Nanobody variants against an Alteromonadales VRR-NUC domain-containing protein

Our target is a VRR-NUC domain-containing protein from Alteromonadales: MASQLEDQHQIALIDWSHRQKLPTSPTVKKGAFVSDYLFHIPNGGKRGKLEAVRFKRMGVKAGVSDLFLPVPLHSFSGLWVELKAPFIDSKDKNYPSKDQREWLDKMSVAGFAVAVCYGWLEAKDIICNYLVGKA

Our starting nanobody, numbered sequentially like the target: QVQLVESGGGLVQAGGSLRLSCAASGSIYRILEMGWYRQAPGKQRELVAAIDEEGNTNYADSVKGRFTISRDNAKNTVYLQMNSLKPGDTAVYYCNLQGFYLGRKKTYWGQGTQVTVSS

Predicted starting complex, target first:
């Protein structure tokens, strides 16, 4: 149930990204949309033992964020976003896991912008702030 | 943006207790330190108590043994338990947060909550 809600919000964010233009930049095609670059890293899902070992040997890493925007802006090399379902009561908040926090810490040190967002509207606002340089 | 929502202030008799709360909202990925500062009329703002992400605490000498700071990482909330309150504790108490927003270190302040200790 909670993962279904998270998926719905991720879909809504991706739908929005088709309508949001990127700023003019030497690193992106003129007139490009956020959706031309924003993509999902499918690092989750149920796996059998053999499949999990194979994926790890192929370079799957625990904690990698759900979304990456590989567009350098404002002295950042890109933006990593961990998307969580929104919550009403704080006890229902789905905090990032230890692995997810460690990934974001590494990405921040490496020069990326990073964020944890609850719901697609918060993620939209974060991406928009990234685009305009409100960091 | 990150917002700090303070609660728990008010009027209390000397010797009484109050518990302040401050919840951080918004898209902050990592909170390095949260704490409380206070400012009485005509005085400079001063540290009361702070707690870092490892749980290390720092208290002003004037409140040691009477105030206890604690942090609920699950709720991004800091609490200040104020016991044995004195008239000299009367001030506006401000929540403070240092953390990372979009990978940059930022400092945020609450709007303040009044604590008044009557004799």
């Amino acid at each position: 149930m909670a993962s279904q809600l998270e998926d719905q919000h991720q879909i809504a964010l991706i739908d929005w990204s088709h309508r949001q233009k990127l700023p003019t930049s030497p690193t992106v095609k003129k007139g490009a949309f956020v959706s031309d670059y924003l993509f999902h890293i499918p690092n989750g899902g149920k796996r059998g033992k053999l499949e999990a070992v194979r994926f790890k040997r192929m370079g799957v890493k625990a904690g990698v964020s759900d979304l990456f925007l590989p567009v350098p802006l404002h002295s950042f090399s890109g933006l990593w976003v961990e998307l969580k379902a929104p919550f009403i009561d704080s006890k229902d908040k789905n905090y990032p896991s230890k692995d997810q926090r460690e990934w974001l810490d590494k990405m921040s040190v490496a020069g990326f912008a990073v964020a944890v967002c609850y719901g697609w509207l918060e993620a939209k606002d974060i991406i928009c702030n990234y685009l305009v340089g409100k960091a | 943006q990150v917002q700090l929502v303070e609660s728990g202030g008010g009027l209390v008799q000397a010797g009484g207790s109050l518990r302040l709360s401050c919840a951080a909202s918004g898209s902050i990925y990592r909170i390095l330190e949260m704490g409380w500062y206070r400012q009485a009329p005509g005085k400079q703002r001063e540290l009361v108590a702070a707690i870092d992400e490892e749980g290390n605490t720092n208290y002003a000498d004037s409140v040691k043994g009477r105030f206890t700071i604690s942090r609920d990482n699950a709720k991004n909330t800091v609490y200040l338990q104020m016991n044995s309150l004195k008239p000299g504790d009367t001030a506006v108490y401000y929540c403070n947060l240092q953390g990372f927003y979009l990978g940059r270190k930022k400092t945020y302040w609450g709007q303040g909550t009044q604590v008044t200790v009557s004799s």

All structures and binding effects here are predictions, not experimental measurements.

1. We begin with p.Arg30Leu. The binder's Arg30, in CDR1, forms a salt bridge with target Asp105. Predicted affinity turns out far lower, with no reliable pose, so the parent sequence stays. Leucine cannot pair with a carboxylate, which probably explains the loss.

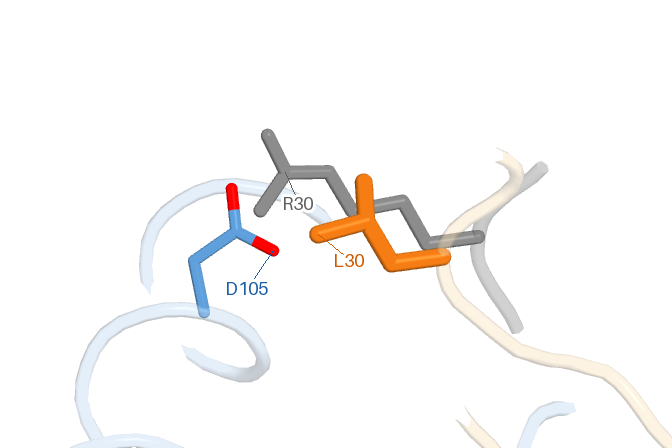
Here is p.Arg30Leu beside target Asp105, laid onto the parent's pose, with the old side chain gray, the new one orange and the target blue. The close-ups each come from a single predicted structure, whose polar contacts are dashed; the text follows the consensus of the predictions, so the two can differ.

2. Next comes p.Ser27Gly/p.Glu53Asp/p.Leu102Phe. The binder's Ser27 hydrogen-bonds to target Glu122 and touches Ile126, while Glu53 has no stable partner. Its Leu102, in CDR3, rests against target Ala113, Ile126, Asn129 and Ala135. Predicted binding improves, and this becomes the parent sequence. Phe102 keeps those neighbors, reaches target Phe76, Leu79 and Tyr130, and bonds backbone to backbone with Val114. Gly27 only grazes the target, and Asp53 stays free. Elsewhere, binder Tyr29 gains target Val116 and binder Gly103 bonds to Ser108, while binder Arg104 loses its bond to the target's His74 backbone. The ring plausibly fills a hydrophobic pocket better, but three swaps share the credit.

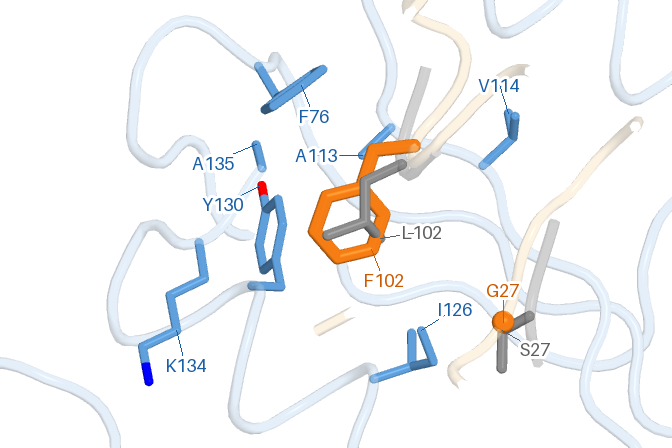
We see p.Leu102Phe and p.Ser27Gly with target residues including Phe76, Val114, Ile126 and Tyr130.

3. Now take p.Leu32Asn, at a CDR1 position with no lasting target contact. Against the parent sequence, the computed outcome is strongly negative for binding, and we keep leucine. The variant has no dependable pose, and the contacts do not explain why.

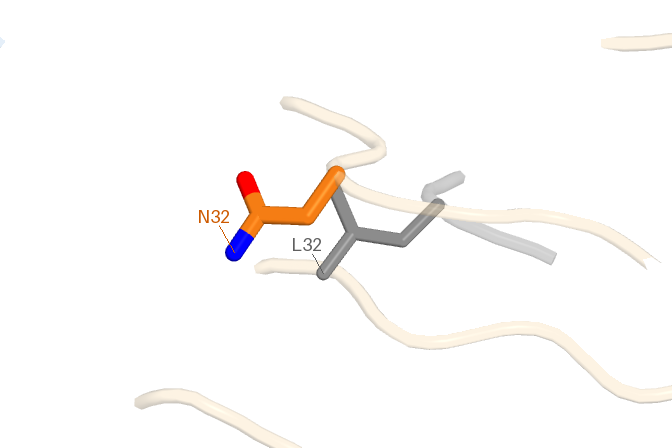
This is p.Leu32Asn, with no target residue near enough to draw.

4. Consider p.Gly27Ser/p.Tyr29Arg/p.Phe102Leu. The binder's Gly27 skims target Glu122 and Ile126, and Phe102 occupies its pocket. Its Tyr29 lies against target Leu104, Val114 and Val116, hydrogen-bonding to Asp105 and the Arg101 backbone. We drop this variant, which is predicted to bind far worse and finds no convincing placement. Removing both aromatic anchors is a likely cause, though we cannot separate the swaps.

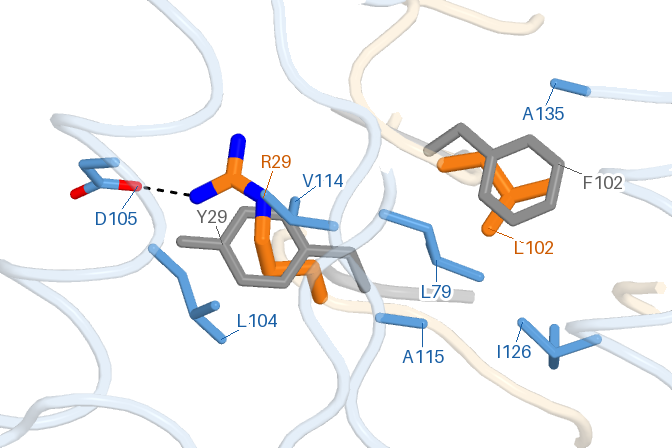
Here p.Phe102Leu and p.Tyr29Arg appear with target residues including Leu79, Leu104, Asp105 and Val114.

5. With p.Tyr101Leu, we replace a CDR3 residue that hydrogen-bonds to target Asn129 and touches Ala135. Our calculations predict much weaker binding, without a settled pose, and tyrosine stays. Leucine has neither the hydroxyl nor the flat ring, so hydrophobicity alone seems insufficient here.

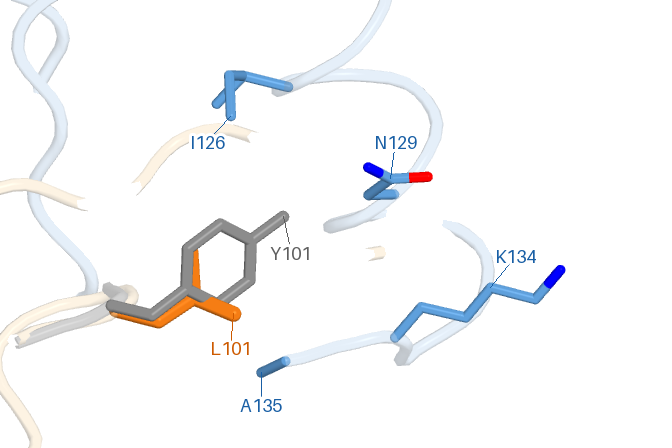
We see p.Tyr101Leu near target Ile126, Asn129, Lys134 and Ala135.

6. We turn to p.Arg30Lys/p.Asp52Asn/p.Gln98Arg/p.Phe100Gln. In this parent, binder Arg30 only brushes target Asp105, and the other three have no regular partner. Modelled affinity turns out higher, and all four swaps enter the parent sequence. Lys30 restores the salt bridge to Asp105, the other three remain off the target, and binder Arg104 loses a hydrogen bond to target Ser75. Lysine may place its charge better, although indirect effects from the other swaps could matter too.

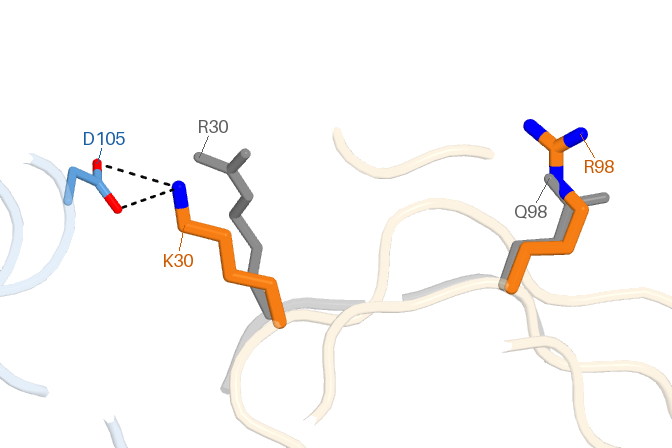
This view shows p.Arg30Lys and p.Gln98Arg with target Asp105.

7. Next is p.Gly27Ser/p.Arg104Lys/p.Lys105Glu. The binder's Gly27 makes only glancing contact, and Lys105 has no steady partner. Its Arg104 lies against target Phe76 and hydrogen-bonds to the Ser75 backbone. Predicted binding worsens sharply, no clear pose emerges, and the parent stands. Lysine lacks arginine's flat guanidinium group, which may suit that aromatic neighbor, but the adjacent charge reversal or the serine could also be responsible.

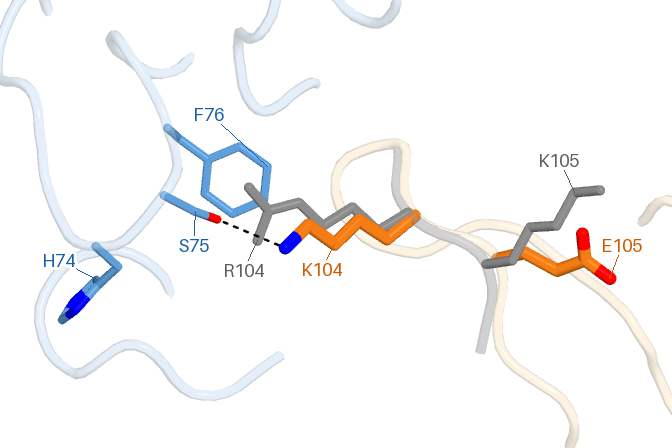
Here are p.Arg104Lys and p.Lys105Glu with target His74, Ser75 and Phe76.

8. Now we have p.Gly27Ser/p.Lys30Arg/p.Glu54Asp/p.Phe102Leu. On the binder, Gly27 is at the fringe, Lys30 pairs with target Asp105, Glu54 is unengaged and Phe102 fills the pocket. The computed result is heavily negative for binding, with no trustworthy pose, so nothing carries forward. Three swaps restore starting residues, and we may simply be undoing earlier gains.

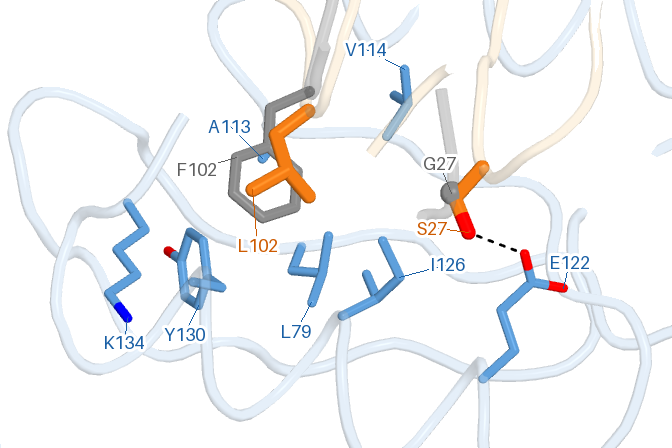
We see p.Phe102Leu and p.Gly27Ser with target residues including Leu79, Glu122, Ile126 and Tyr130.

9. Take p.Tyr29Ile/p.Phe102Asn/p.Gly103Val/p.Tyr108Trp. Besides the binder's two aromatic anchors, this changes Gly103, lightly touching target Ser108 and Val114, and Tyr108, just reaching target Ala135. This variant is set aside, with far poorer predicted binding and no secure placement. Isoleucine cannot hydrogen-bond to target Asp105, asparagine is polar for that pocket, and valine may crowd the loop. Any could contribute.

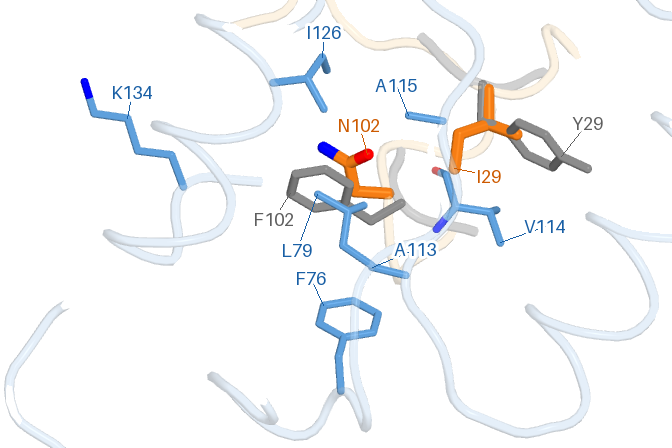
Laid onto the parent's pose, p.Phe102Asn and p.Tyr29Ile appear with target residues including Phe76, Leu79, Val114 and Ile126.

10. Then comes p.Gly26Phe/p.Tyr29Phe/p.Arg104Gly. Binder Gly26 grazes target Ile126, binder Tyr29 bonds to Asp105, and binder Arg104 meets Ser75 and Phe76. The variant is predicted to weaken binding greatly, its position is unresolved, and we keep the parent. Phe29 retains the ring without the hydroxyl, but with arginine's side chain gone and bulk added at 26, we cannot blame the hydroxyl alone.

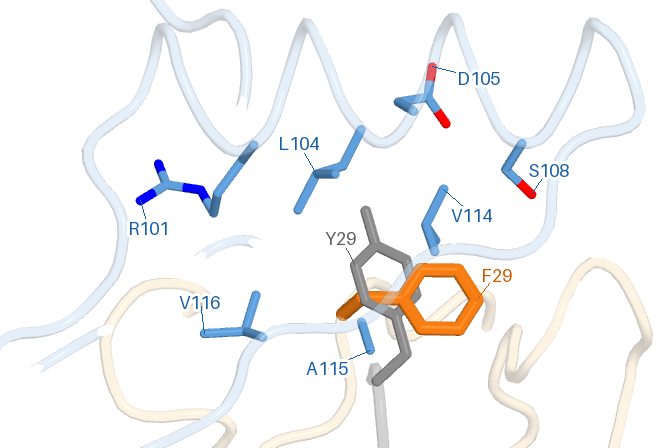
This is p.Tyr29Phe among target residues including Leu104, Asp105, Val114 and Val116.

11. In p.Gly27Ser/p.Arg98Gln/p.Phe102Leu, we revert the binder's peripheral Gly27, its noncontacting Arg98 and its pocket-filling Phe102. Expected affinity turns out much lower, with no reliable pose, and the parent remains. A less completely filled pocket is a reasonable explanation, but Leu102 always comes with Ser27, so their effects stay entangled.

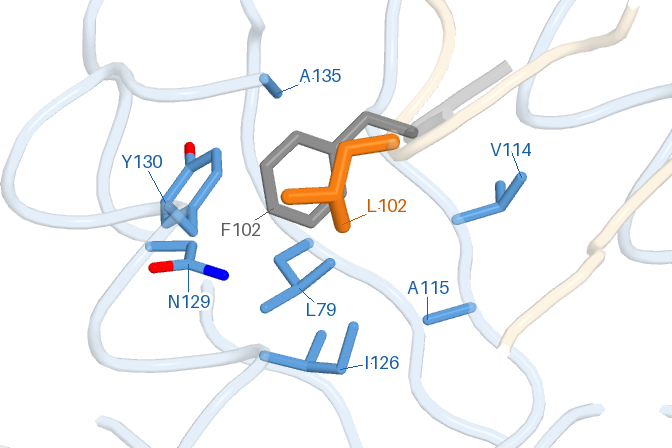
We see p.Phe102Leu with target residues including Leu79, Val114, Ile126 and Tyr130.

12. Next, p.Tyr29Leu/p.Lys30Val/p.Phe102Arg changes both binder partners of target Asp105, plus the ring beside target Phe76 and Leu79. Modelled binding deteriorates badly, no credible pose appears, and we discard the variant. Neither leucine nor valine can bond to that carboxylate, and arginine would probably bury a charge among hydrophobic residues.

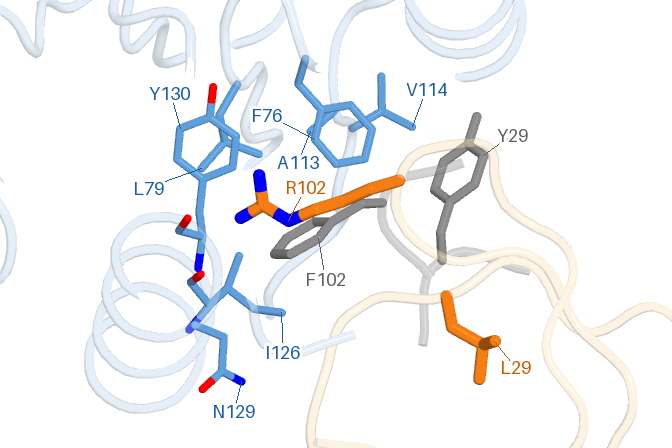
Overlaid on the parent's pose, p.Phe102Arg and p.Tyr29Leu appear with target residues including Phe76, Leu79, Ile126 and Tyr130.

13. Consider p.Tyr29Asp/p.Tyr101Asp/p.Phe102Trp/p.Tyr108Lys. Binder Tyr29 bonds to target Asp105, binder Tyr101 bonds to Asn129, Phe102 sits in the pocket, and Tyr108 skims target Ala135. The computed outcome is steeply negative for binding, without a stable placement, so the parent stays. Asp29 may repel target Asp105, and both aspartates give up ring contacts. We cannot tell whether tryptophan alone would fit.

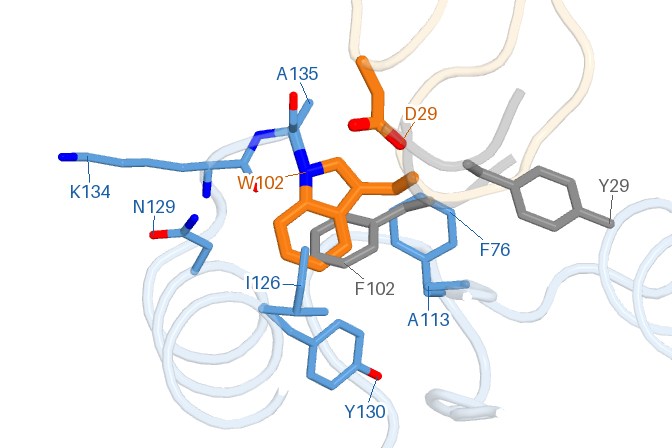
Here p.Phe102Trp and p.Tyr29Asp appear with target residues including Phe76, Ile126, Asn129 and Tyr130.

14. With p.Gly103Asp, we change a binder glycine lying lightly against target Ser108 and Val114. We drop this variant, since predicted binding is far worse and no pose is convincing. There may be little room for a side chain, or the loop may need glycine's flexibility. Either would also fit the variant carrying valine here.

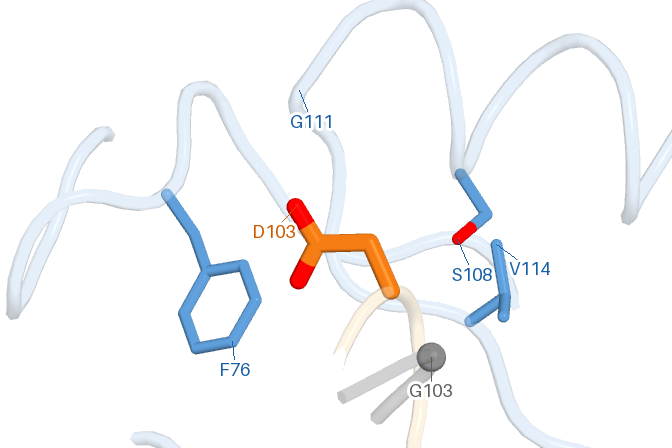
Placed on the parent's pose, p.Gly103Asp is shown with target Phe76, Ser108, Gly111 and Val114.

15. We return to p.Leu32Asn, where the binder's leucine still has no lasting contact. The swap is predicted to strengthen binding, and we keep it. Asn32 also stays off the target, but binder Tyr108 gains a hydrogen bond to the target's Ala135 backbone. This same swap fared far worse before the four swaps of variant 6, so its effect may depend on its surroundings. The contacts do not tell us how.

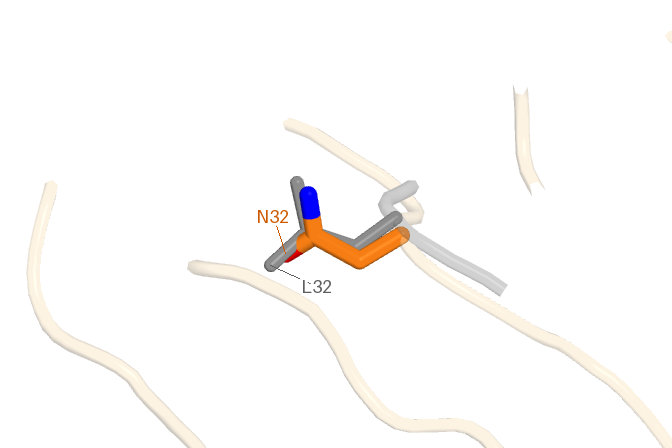
We see p.Leu32Asn, with no target residue close enough to include.

Our best design is variant 15, which combines the swaps of variants 2 and 6 with p.Leu32Asn. It is predicted to bind far better than the start, with moderate confidence in the interface.

Its sequence is: QVQLVESGGGLVQAGGSLRLSCAASGGIYKINEMGWYRQAPGKQRELVAAINDEGNTNYADSVKGRFTISRDNAKNTVYLQMNSLKPGDTAVYYCNLRGQYFGRKKTYWGQGTQVTVSS

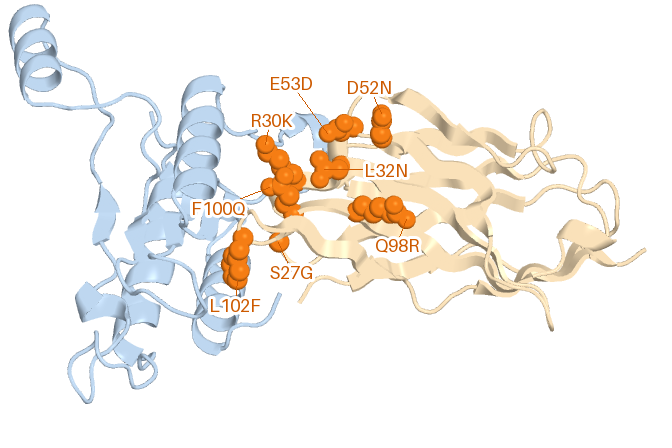
The whole complex shows the target pale blue, the binder pale orange and the side chains changed from the start as orange spheres.

So what does this target want? The predictions favor three aromatic binder residues: Phe102 in the pocket around target Phe76, Leu79, Ile126 and Tyr130; Tyr29 against target Leu104 and Val114, bonding to Asp105; and Tyr101 bonding to target Asn129. They also favor a positive charge at binder position 30 facing target Asp105, and glycine at 103. Binder Arg104, beside target Ser75 and Phe76, and Gly27 look worth keeping, though, like Tyr29 and Phe102, neither is tested alone.

The predictions argue against trading those rings for aliphatic or charged side chains, removing the charge at 30, or adding a side chain at 103. Even a position without target contact, such as the binder's 32, needs judging in the sequence around it.